Binder substitutions against a pyridoxamine 5'-phosphate oxidase domain protein

The target is a pyridoxamine 5'-phosphate oxidase N-terminal domain-containing protein from Bacteria candidate phyla.

Target sequence: MDSQELKSLVSNYLSTQKLMSLATFSDTPWIANLYYVHDSDLNLYFVSKAWREHSKAIDINPNVAVAIADSHQPIYLPQKGIQLHGTAQKIKSIKKLEWMFNMWNKLITEGQGEKMEDPKKFIDAAVSNVYKISPKRIKFFNTQLWPKEQFQILDLAD

Starting minibinder: GYTLEQQEKLAKRAAKVAKEVLQEPKEAGELTDDEARDYAILFAIFVQSRLGLSDEFIQFFMRYLQ

All structures and effects on binding here are a prediction model's plausible estimates, and none has been measured.

1. Problem: Binder Y39, in helix 2, lies against target W99, M100 and M103 and hydrogen-bonds to the backbone of K96 and M100. What does Y39->F do? Solution: Predicted binding is about the same, so the starting design remains the current lead. F39 touches all four residues without the hydrogen bonds, suggesting that the hydroxyl is dispensable.

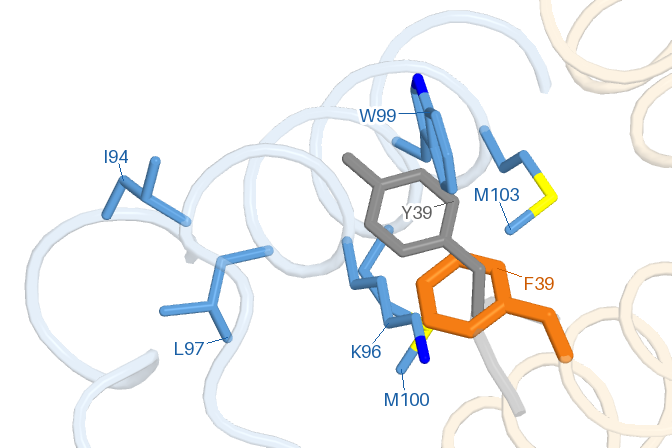
Y39->F, with the old side chain gray, the new one orange, and target residues including K96, W99, M100 and M103 blue. Here and below, any dashes link polar atoms that lie close in one sampled model; a bond that most other predictions lack is treated as absent in the text.

2. Problem: Binder P25, in helix 1, shares target W99 with binder Y39. How does P25->A fare together with Y39->P? Solution: Predicted affinity hardly moves, and neither substitution is kept. A25 still meets target W99, while P39 touches only K96. New contacts, including a salt bridge from binder E24 to target K106, may compensate.

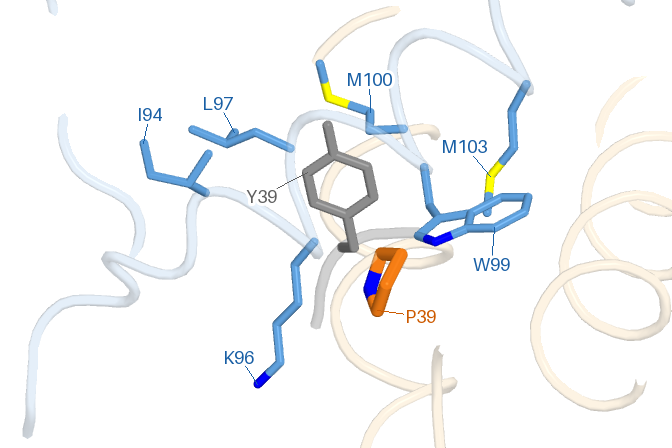
Y39->P beside target K96, W99, M100 and M103.

3. Problem: Binder R37, in helix 2, forms salt bridges with target D39 and D41. What follows from R37->F? Solution: Predicted binding is weaker, and the current lead stands. F37 cannot be placed reliably, but losing a positive charge opposite two carboxylates is a likely cause.

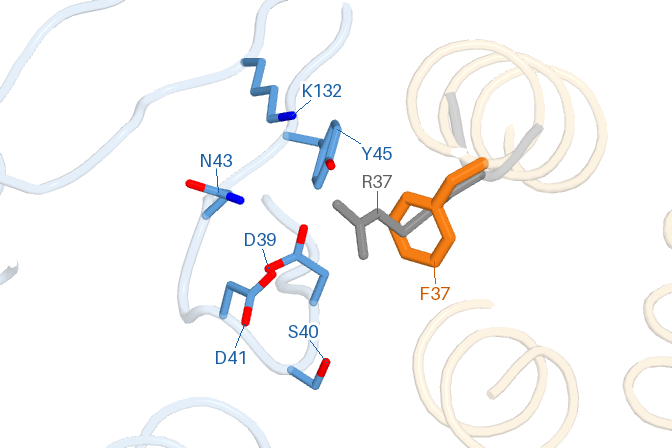
R37->F near target D39, D41 and K132.

4. Problem: Binder E20, in helix 1, pairs with target K106, and L42, in helix 2, rests on target I91 and V130. What do E20->D and L42->M do together? Solution: The calculation shows no real preference, so both are dropped. The shorter D20 has no stable partner, while M42 retains both target neighbors and adds M100. A loss and a gain may cancel, or both may be minor.

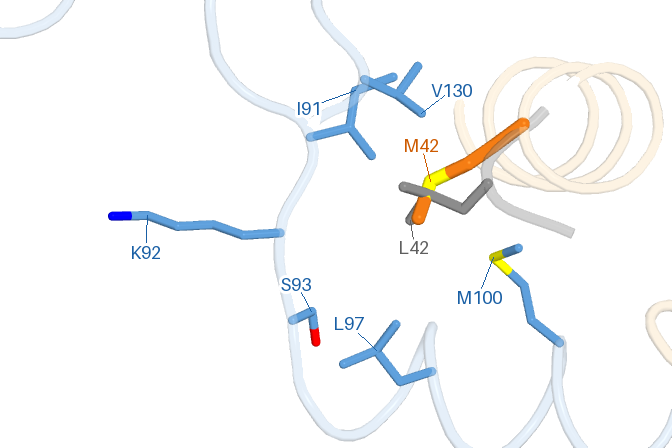
L42->M among target I91, M100 and V130.

5. Problem: Binder I58, in helix 3, contacts target V37. How does I58->R compare? Solution: Predicted affinity is similar, and I58 stays. The arginine's placement is uncertain, so contacts cannot explain the result.

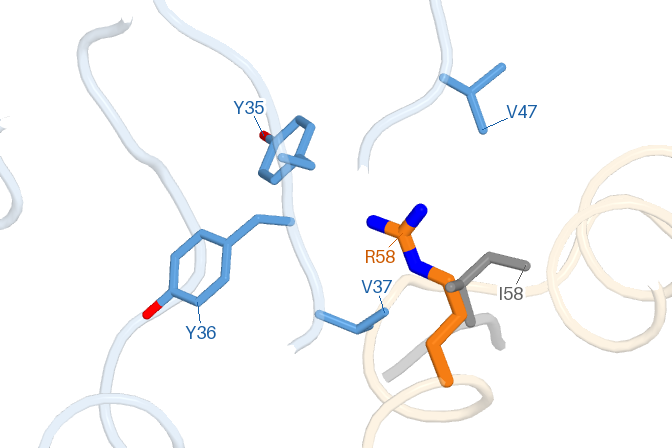
I58->R near target Y35, V37 and V47.

6. Problem: Binder R13, in helix 1, leans on target L107 and hydrogen-bonds to its backbone. What is the effect of R13->S? Solution: Predicted binding holds level, and the current lead is unchanged. Serine's position is unresolved, but the result suggests that arginine's contacts contribute little.

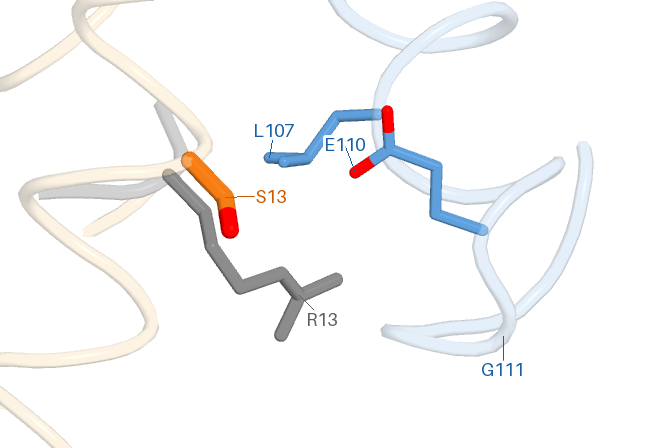
R13->S beside target L107, E110 and G111.

7. Problem: Binder A18, in helix 1, only grazes target M103. What if A18->F accompanies R13->A, which replaces the arginine on target L107? Solution: This design is a comparable predicted binder and is set aside. Neither new residue is modelled with confidence, and their separate effects are unknown.

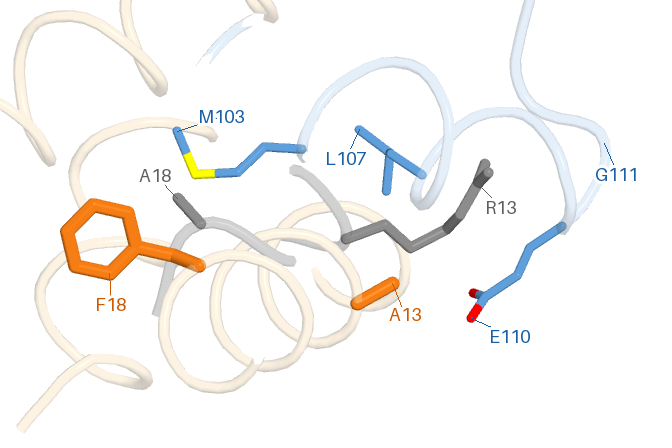
R13->A and A18->F with target M103, L107 and E110.

8. Problem: Binder I41, in helix 2, sits against target Y45. What does I41->W bring? Solution: Predicted affinity decreases, so I41 stays. The model gives no dependable position for tryptophan, whose double ring may be too large for this site.

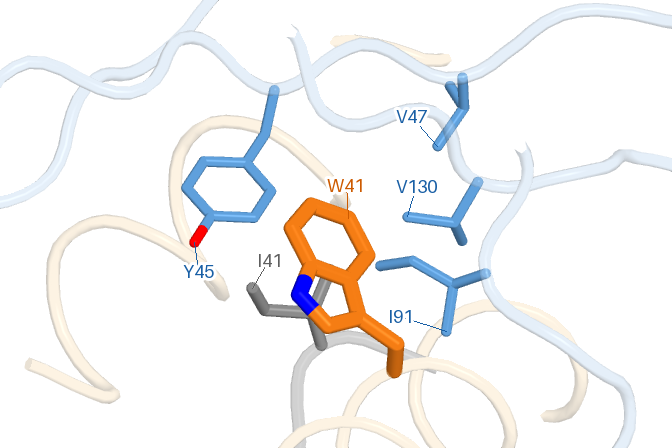
I41->W near target Y45, V47, I91 and V130.

9. Problem: In helix 2, binder F46 nestles among target W104, M116, F122 and A125, while Y39 covers target W99, M100 and M103. How does Y39->R with F46->I fare? Solution: Computed binding is about equal, and the pair is not adopted. Both placements are uncertain, leaving the tolerance for losing two rings unexplained.

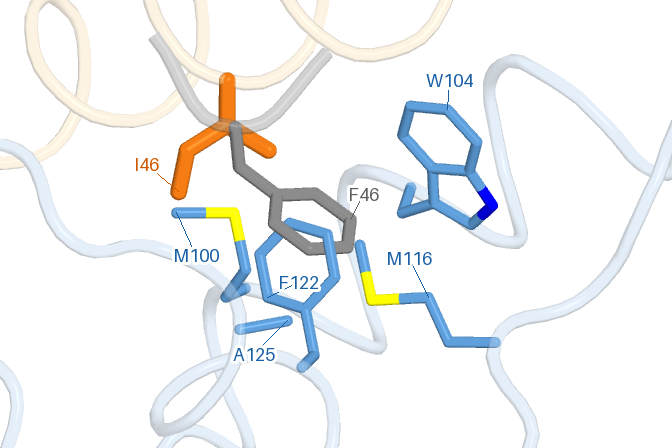
F46->I among target W104, M116, F122 and A125.

10. Problem: Binder I41 and I58 touch target Y45 and V37, respectively. What happens with I41->V and I58->L? Solution: Predicted binding is far stronger, and this design becomes the current lead. V41 keeps target Y45, while L58 only brushes V37. Binder E35 gains a salt bridge to target K95, and binder D38 loses its hydrogen bond to Y45. A smaller residue at 41 may let the helix settle better, consistent with the tryptophan result, but neither substitution can be credited alone.

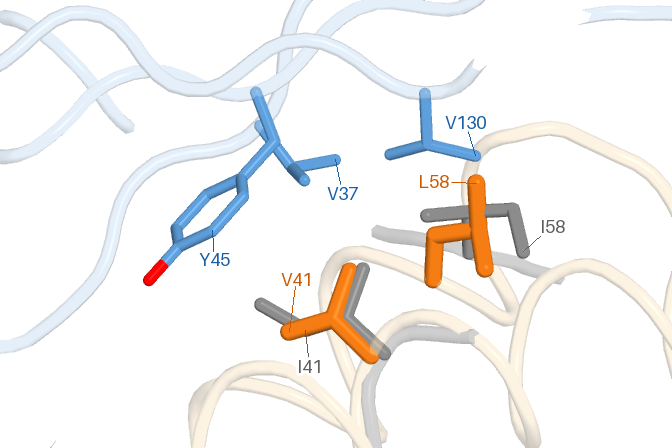
I41->V and I58->L with target V37, Y45 and V130.

11. Problem: Binder A18 still scarcely reaches target M103. What does A18->Y do? Solution: The substitution is disfavored by the calculation and discarded. Y18 now presses on target M103, but among other shifts, binder V21 loses target N102 and binder F43 loses target W104. The added bulk may disturb neighboring packing, although phenylalanine here was tolerated in design 7's different background.

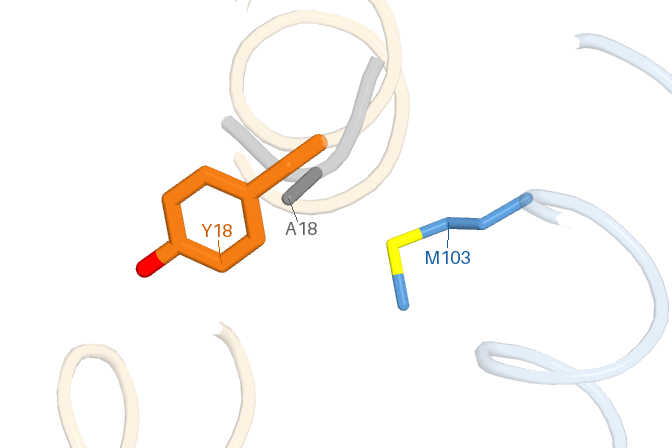
A18->Y beside target M103.

12. Problem: Binder L42 lies on the nonpolar target residues I91 and V130. How does L42->K fare? Solution: Predicted affinity increases, and K42 joins the current lead. Lysine touches the same two residues, so these contacts do not explain the gain. Its hydrocarbon stem may preserve the packing while its amine reaches more polar surroundings.

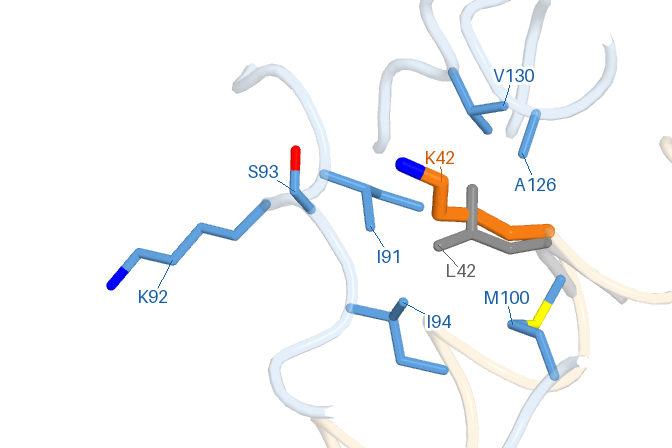
L42->K among target I91, K92, S93 and V130.

13. Problem: Binder D55, in helix 3, makes marginal contact with target Y35. What comes of D55->H? Solution: The design is a better predicted binder and takes over as the current lead. H55 fits against target K18, Y35 and Y36 and hydrogen-bonds to the Y36 backbone. The ring probably helps by supplying both a flat packing surface and a polar nitrogen.

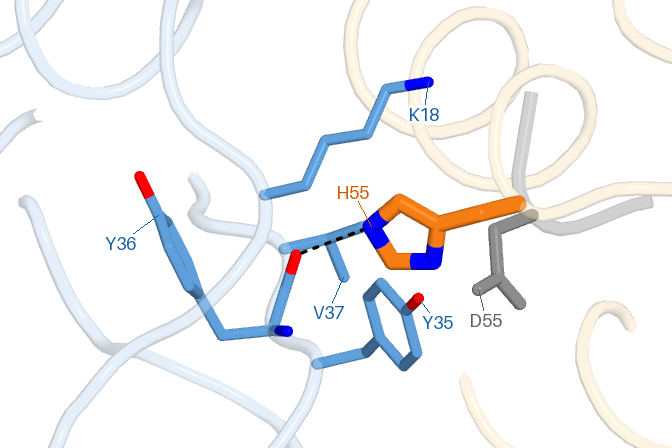
D55->H beside target K18, Y35 and Y36.

14. Problem: Binder V21, in helix 1, meets target N102 and M103. What does V21->I do? Solution: Predicted binding is essentially unchanged, and V21 stays. Isoleucine also reaches target K106, but that extra contact appears to add little.

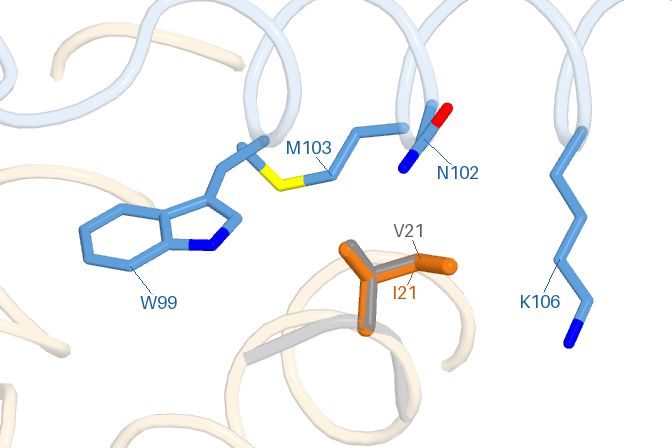
V21->I near target N102, M103 and K106.

15. Problem: Binder E56, in helix 3, forms a salt bridge with target K18. How does E56->D compare? Solution: The calculation rates the two alike, so E56 remains. Aspartate preserves the bridge, suggesting that either length of acid serves here.

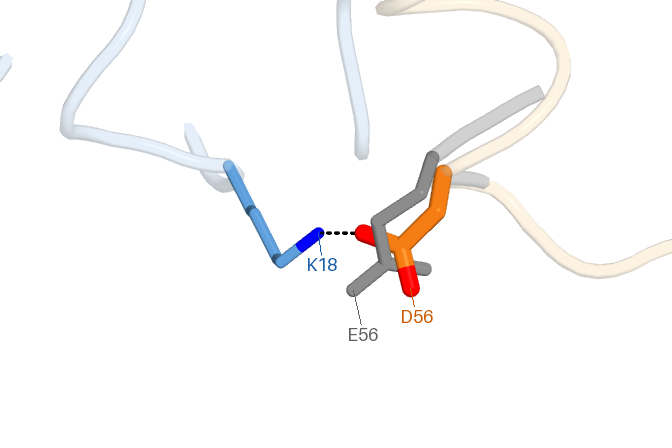
E56->D beside target K18.

16. Problem: Binder L22, in helix 1, contacts target W99 and M103, while R37 pairs with target D39 and D41. What results from L22->I with R37->D? Solution: The pair is predicted to diminish binding and is dropped. I22 loses target W99 and only skims M103, and D37 finds no lasting partner. Putting an acid opposite two acids probably hurts, in keeping with the cost of removing arginine in design 3, but lost packing at 22 may also contribute.

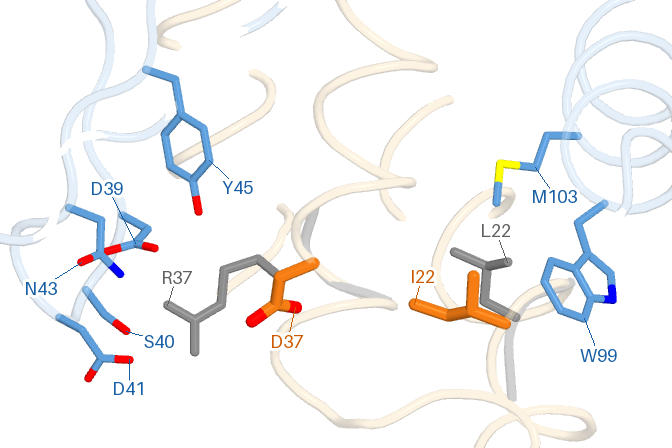
R37->D and L22->I with target D39, D41, W99 and M103.

17. Problem: Binder A18 sits at the edge of target M103, and P25 rests on target W99. What do A18->L and P25->V do together? Solution: Predicted binding is much weaker, and the current lead stands. L18 contacts target M103 and V25 keeps W99, yet binder V21 loses target N102, binder L22 loses W99, and binder Y39 loses a hydrogen bond to the target K95 backbone. Bulk at 18 may displace helix 1, as may also happen with tyrosine, though the proline substitution cannot be excluded as a cause.

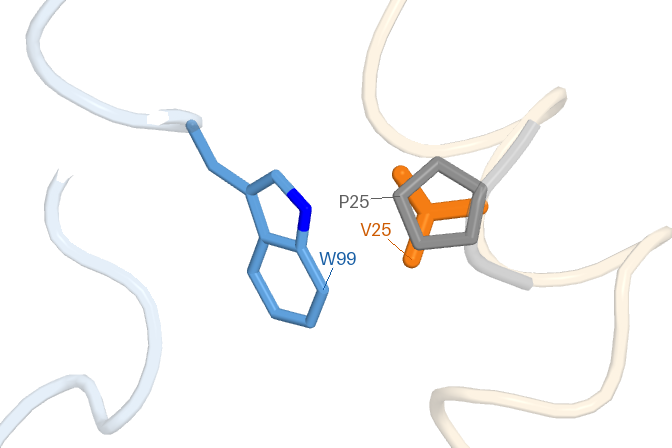
P25->V beside target W99.

The best design overall carries I41->V, L42->K, D55->H and I58->L, and is a far better predicted binder than the start.

Final sequence: GYTLEQQEKLAKRAAKVAKEVLQEPKEAGELTDDEARDYAVKFAIFVQSRLGLSHEFLQFFMRYLQ

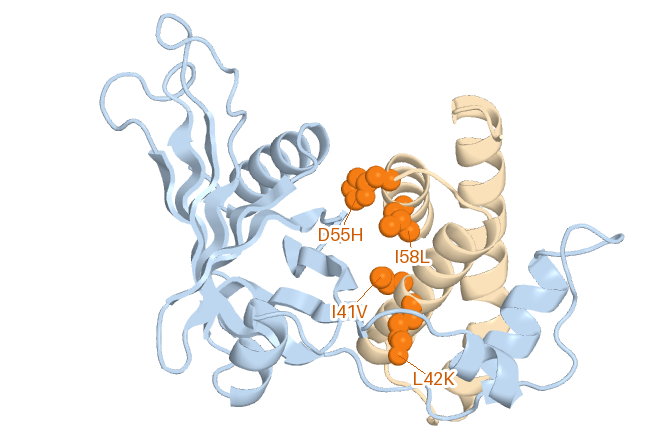
The final complex, with the target pale blue, the binder pale orange, and side chains that differ from the start as orange spheres.

The predictions favor a binder that covers target W99, M103, W104 and L107 with largely nonpolar side chains, here including binder V17, V21, L22, F43, F46 and V47. They also favor arginine at binder 37, facing target D39 and D41, and histidine at 55, against target K18, Y35 and Y36. Lysine is preferred at binder 42, where the final model adds a hydrogen bond to the target K92 backbone. A compact valine at binder 41, on target Y45, is favored in combination with leucine at 58.

Binder positions 13 and 39 tolerate varied side chains, and either acid suits 56. The calculations argue against phenylalanine at 37, tryptophan at 41 and tyrosine at 18. They also disfavor aspartate at 37 with isoleucine at 22, and especially leucine at 18 with valine at 25. An added contact does not by itself raise predicted affinity, particularly when neighboring contacts are lost.